# Nanobody variants against pre-mRNA-splicing factor 38

The target was pre-mRNA-splicing factor 38 from green plants: MEIYGSNTTYNLENVLRQNILGSDYYRQTCTSLNNWSDIVDEIYENVDHVEPWMSGNARGASSAFCLLHRLFTLKLNPKQIKDMLDHRDSPYIRAVGFLYLRYVADPKTLWSWCALYVKDQEMFAPSGPEQKEVTMGDYVRDLLLSQVGCS

The starting nanobody, numbered sequentially along its chain, was: QVQLQESGGGLVQAGGSLRLSCTTSGFTFGAYVISWFRQAPGEEREFVGEIKTFGDSTRYADSVKGRFTISRDNAKNTFYLQMNSLKTEDTAVYYCARHDGIFFGGGIPELYDPWGQGTQVTVSS

Folding the sequences together gives this model.
């Protein structure tokens, strides 16, 4: 799938992008993951929130956004994206798939894919296991609204 | 445009409690985050905590976790910082700030716009 907007920044905010590229996790772990399957396995094993930033007082990019950046560099095909959105075993893999579309899909593609999921009832905690759960459908709907609100 | 107004600051004895308010005005399309920061004289602004309008998730700086609670009143477009077990180190001007979207701002001041004008909290021994 072609990257909409910037092929160099992937439309990430500059401060966040700099923190991803400068992090030890990105430089050491993420760059060693050579394909989509290895990145998806890393999400399954190690991602428990999908905020851009680490929790608590730590100031640094989250593992989810470091792995998301790595996926941008691979330029996923539609099947790889679809398999993430429909993943049976991890809502965090699904959420990263929706984030991939939110950042780099053209607006028509974003809306056509995501609109199918706005009533999805899977519960998860996008901000981490100690935070309140939302439905995947509500998460997707608010991703769509945030793109419109950011224009 | 969106505007923020803090209130509720004042003088309080150590061990006491105080509740700050942040009232938002103006139109908003989509989710946003309200954060509290504080600044003592000669210091940089310090992150205190934040709350999302999406899912009402909260996060706090370690220095205030367990003592401070952020909540909202959806009917009044008002956000609260409840401060318990106050210490003299909590003396500062407290600000609320806003970040649009569904993500926390991470305590990075340049990601927040607008900011309130601040309210003074003074904790005496």
């Amino acid at each position: 799938m072609e990257i909409y907007g910037s092929n160099t920044t992937y439309n990430l905010e500059n401060v966040l992008r700099q923190n991803i590229l400068g992090s030890d996790y990105y430089r050491q772990t993420c760059t060693s993951l050579n394909n989509w399957s290895d990145i998806v396995d890393e999400i399954y094993e190690n991602v428990d929130h999908v905020e851009p930033w680490m929790s608590g007082n730590a100031r640094g990019a989250s593992s989810a956004f470091c792995l998301l950046h790595r996926l941008f560099t691979l330029k996923l095909n539609p099947k790889q994206i679809k398999d993430m959105l429909d993943h049976r075993d991890s809502p965090y893999i699904r959420a990263v798939g929706f984030l991939y579309l939110r950042y780099v899909a053209d607006p028509k593609t974003l809306w056509s894919w995501c609109a199918l999921y706005v009533k999805d009832q899977e519960m998860f905690a996008p901000s981490g296991p100690e935070q309140k759960e939302v439905t995947m459908g509500d998460y997707v709907r608010d991703l769509l609204l945030s793109q419109v609100g950011c224009s | 445009q969106v505007q923020l107004q803090e209130s509720g600051g004042g003088l309080v004895q150590a061990g006491g409690s105080l509740r700050l308010s942040c009232t938002t005005s103006g139109f908003t399309f989509g989710a946003y985050v309200i954060s509290w920061f504080r600044q003592a004289p000669g210091e940089e602004r310090e992150f205190v905590g934040e709350i999302k309008t999406f899912g009402d998730s909260t996060r706090y700086a370690d220095s205030v976790k367990g003592r401070f609670t952020i909540s909202r009143d959806n009917a009044k477009n008002t956000f609260y910082l409840q401060m318990n077990s106050l210490k003299t180190e909590d003396t500062a001007v407290y600000y609320c700030a806003r970040h649009d979207g569904i993500f926390f701002g991470g305590g990075i001041p340049e990601l927040y716009d607008p900011w309130g004008q601040g309210t003074q909290v003074t904790v005496s021994s």

All structures and binding outcomes were predicted computationally, and none has been measured.

(1) Carrying S57→E/L111→F, the binder was predicted to bind far worse than the starting design, which remained the template. Binder S57 in CDR2 had rested against target Q131, and L111 in CDR3 against target E13 and W53. The variant could not be placed reliably, and the effects of the added charge and the larger ring could not be separated.

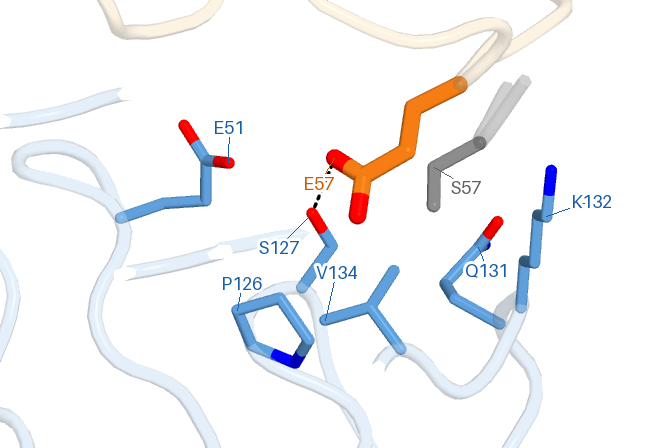
Binder S57→E near target Q131 and K132, with the old side chain gray, the new one orange and target residues blue. In every panel, a dashed line is a polar contact in that particular model; the discussion ignores those that don't recur across predictions.

(2) Predicted affinity declined with F54→L/I102→L. In CDR2, F54 had touched target V134, D138, Y139 and D142, whereas leucine reached only V134. In CDR3, L102 kept the isoleucine's contacts with target Y139, D142 and L143. Framework D62 also lost its backbone hydrogen bond to target N57. Either mutation could have been responsible.

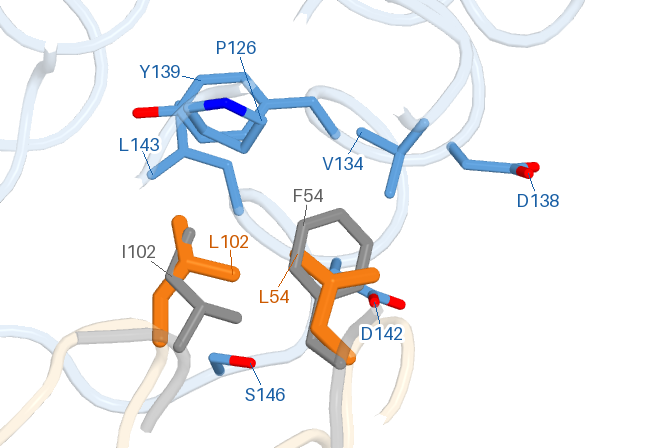
Binder F54→L/I102→L with target V134, D138, Y139, D142 and L143.

(3) F103→D likely made a far poorer binder than the template. This CDR3 ring had lain against target E51, P52, F65 and L99, and no dependable binding mode emerged with aspartate. A carboxylate probably suited neither the largely nonpolar patch nor its acidic neighbour, target E51.

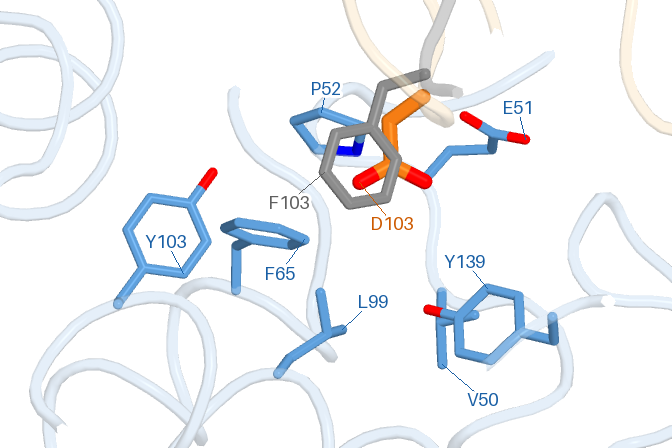
Binder F103→D with target E51, P52, F65 and L99.

(4) F54→Y left the modelled stability of the complex about unchanged and was not retained. Tyrosine kept the contact with target D142 but gave up V134, D138 and Y139, suggesting that the phenylalanine's broader footprint was dispensable.

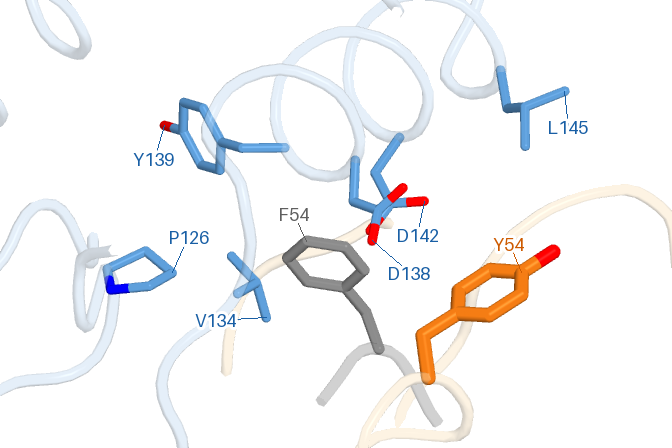
Binder F54→Y with target V134, D138, Y139 and D142.

(5) For S57→L, the computed verdict was neutral, and the template kept serine. The side-chain contact moved from target Q131 to K132, so the larger, nonpolar residue apparently traded one loop contact for another of similar value.

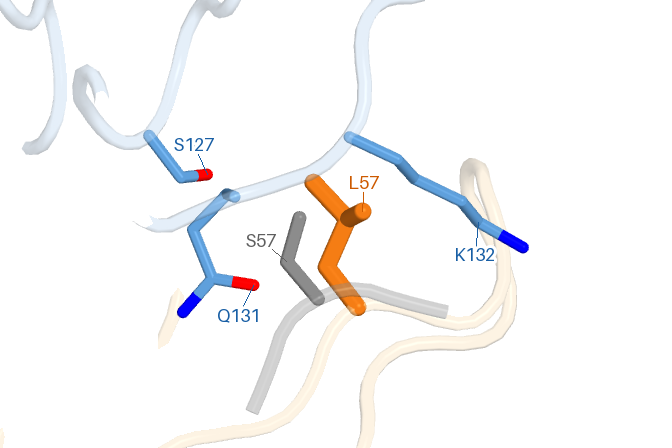
Binder S57→L with target S127, Q131 and K132.

(6) With K52→S/I102→L, the binder was expected to bind much more weakly than the template. K52 in CDR2 had formed a salt bridge with target E51 and a hydrogen bond to S127, while binder I102 had touched target Y139, D142 and L143. The variant's placement was uncertain. Serine cannot form that salt bridge, a plausible cause, although this pair did not isolate it.

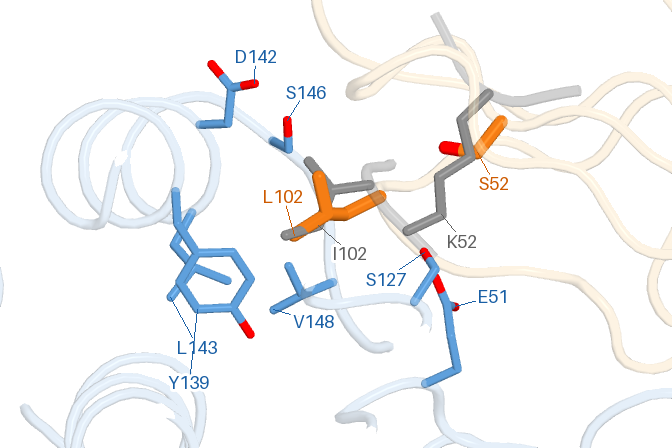
Binder K52→S/I102→L with target E51, S127, Y139, D142 and L143.

(7) Predicted affinity improved with F54→I, and this variant became the template. Of the phenylalanine's target partners, V134, D138, Y139 and D142, isoleucine retained only D142. A compact aliphatic side chain may have fitted more easily, but the contacts alone did not explain the gain, since tyrosine had kept the same partner without benefit.

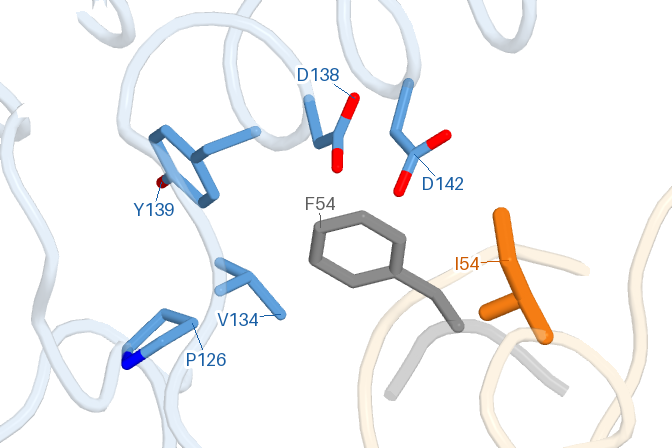
Binder F54→I with target V134, D138, Y139 and D142.

(8) K52→T likely gave a much poorer binder than the new template. It removed the lysine that had bonded to target E51 and S127, and no well-defined complex resulted. This single mutation suggested that the site needed lysine's reach and positive charge, both of which threonine lacks.

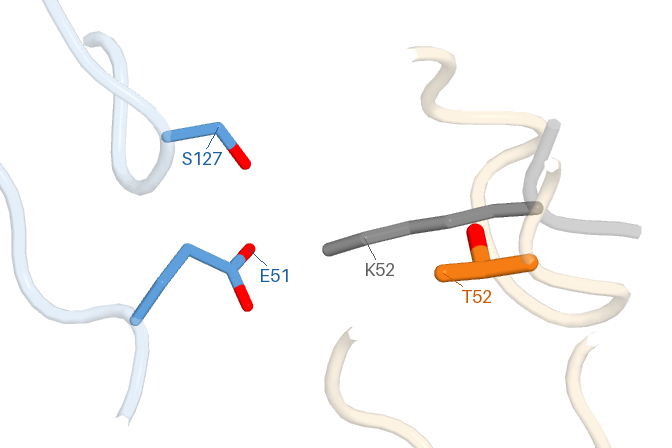
Binder K52→T with target E51 and S127.

(9) I54→E/L111→F strongly destabilized the modelled complex. Where I54 had leaned on target D142, glutamate brought two negative charges close together. Binder F111 kept the leucine's contacts with target V15 and W53 and added E13. Repulsion was the more evident explanation, but a cost from the larger ring could not be excluded.

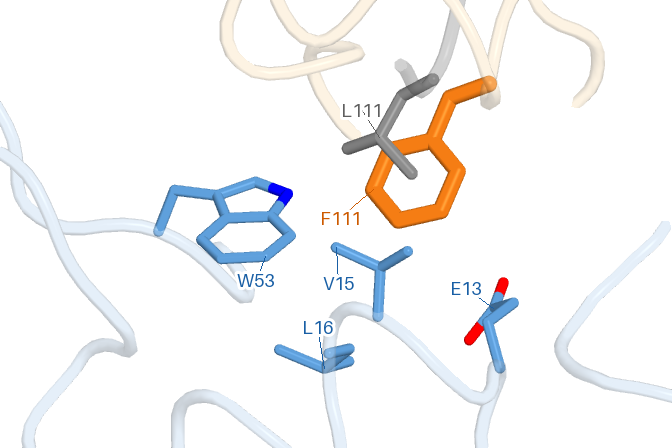
Binder L111→F with target E13, V15 and W53.

(10) For D56→S/S57→L in CDR2, the computed verdict was a loss. Neither residue at position 56 made a persistent target contact. Binder S57 had only grazed target Q131 and K132, and leucine settled against K132. Because S57→L alone had been neutral on the earlier template, removing the aspartate may have mattered indirectly, though the contacts did not show how.

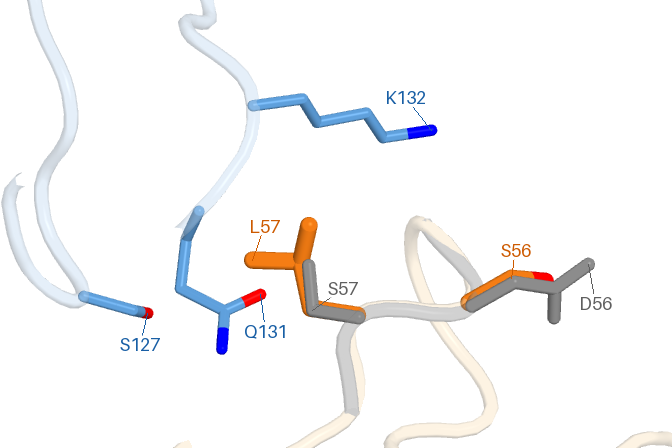
Binder D56→S/S57→L with target S127, Q131 and K132.

(11) Carrying F103→I, the binder was predicted to bind far worse than the template. Phenylalanine had nestled against target P52, F65 and L99, while the isoleucine variant found no convincing orientation. Together with the aspartate result, this implied that the patch favored a large, flat ring and that hydrophobicity alone was insufficient.

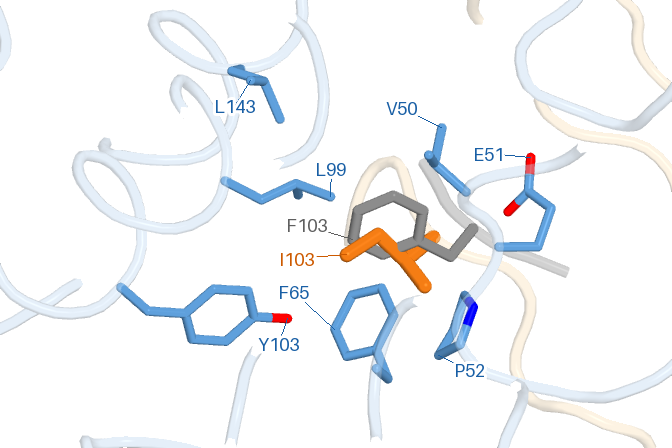
Binder F103→I with target P52, F65 and L99.

(12) Predicted affinity fell sharply with F104→K. This CDR3 phenylalanine had packed against target E51 and made a backbone hydrogen bond to it. Although lysine offered a charge complementary to that glutamate, the variant could not be positioned reliably. The ring may have been needed for packing or for holding the loop in shape.

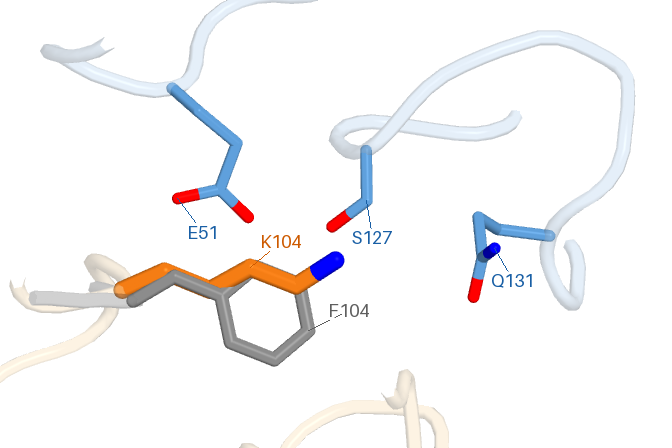
Binder F104→K with target E51, S127 and Q131.

(13) K52→T/H99→Y likely produced a far poorer binder than the template. T52 replaced the lysine's bonds to target E51 and S127 with no lasting contact. The nanobody adopted a different pose, in which Y99 in CDR3 merely brushed target K79, K82, D83 and D86; the histidine had made no consistent contact. Tyrosine thus did not rescue K52→T, which had already been costly alone.

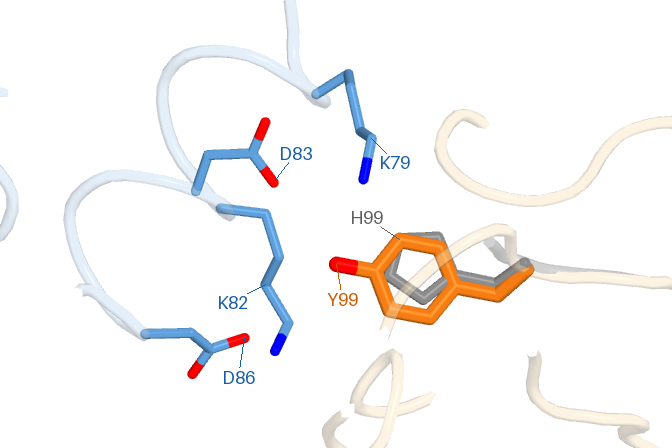
Binder H99→Y with target K79, K82, D83 and D86, with the old binder laid onto the new pose.

(14) I54→L/F104→W stabilized the modelled complex, and both mutations entered the template. L54 still touched target D142, and W104 preserved the packing and backbone hydrogen bond with target E51, while binder F103 lost contact with target L99. The broader indole may have covered the glutamate better, but no new partner explained the gain, and neither mutation could be credited alone.

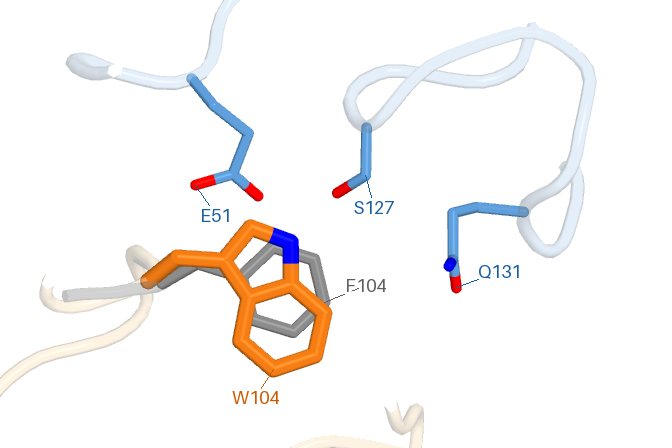
Binder F104→W with target E51, S127 and Q131.

(15) For L111→V, the computed verdict was a gain, and the mutation was carried forward. Leucine had contacted target V15 and W53. Valine kept only W53, while neighbouring binder E110 moved against target V15. The shorter side chain may have let this stretch of CDR3 sit closer to the surface.

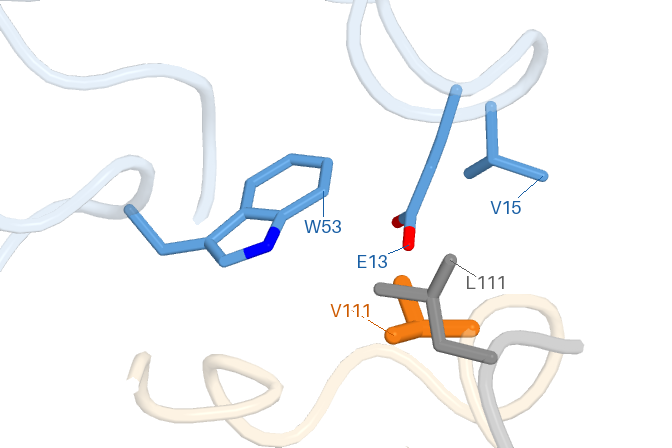
Binder L111→V with target E13, V15 and W53.

(16) With W104→N, the binder was expected to bind far worse than the template. Asparagine retained the packing and backbone hydrogen bond with target E51, and it also touched target W53 and hydrogen-bonded to its backbone. These additions apparently could not replace an aromatic surface, consistent with the lysine result at this position.

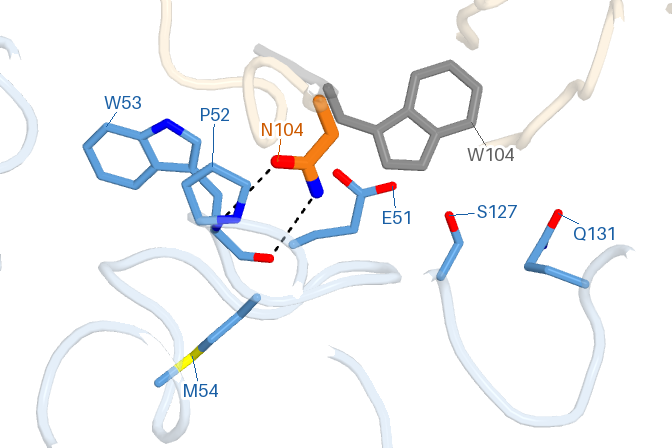
Binder W104→N with target E51, P52 and W53.

The best design was variant 15, which carried F54→L/F104→W/L111→V relative to the start and was predicted to bind far better, with a confidently modelled interface.

Its sequence was: QVQLQESGGGLVQAGGSLRLSCTTSGFTFGAYVISWFRQAPGEEREFVGEIKTLGDSTRYADSVKGRFTISRDNAKNTFYLQMNSLKTEDTAVYYCARHDGIFWGGGIPEVYDPWGQGTQVTVSS

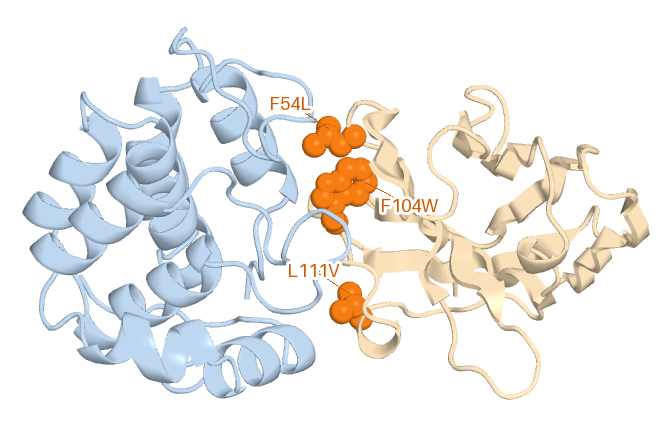
The final complex, with the target pale blue, the binder pale orange and the side chains changed by F54→L/F104→W/L111→V as orange spheres.

Overall, the predictions favored a binder built around the target loop from E51 to W53. They called for a long, positive side chain at binder position 52, where lysine bonded to target E51 and S127; phenylalanine at 103, against target P52 and F65; and an aromatic residue at 104, against target E51. Aliphatic residues suited the flanks: isoleucine at 54 beside target D142, or leucine when paired with binder W104, and the small valine at 111 against target W53.

Supporting contacts in the final model came from binder I102 on target D142, L143 and S146, binder G105 and I108 on target W53, and binder E110 on target V15. Binder T58 and D62 hydrogen-bonded to target Q131 and N57, respectively, and binder K65 formed a salt bridge with target E130.

The predictions disfavored short, neutral residues at binder position 52 and loss of the ring at 103 or 104, even in exchange for an extra hydrogen bond. On the weaker evidence of paired mutations, they also argued against an acid at 54, next to target D142, and a bulky ring at 111.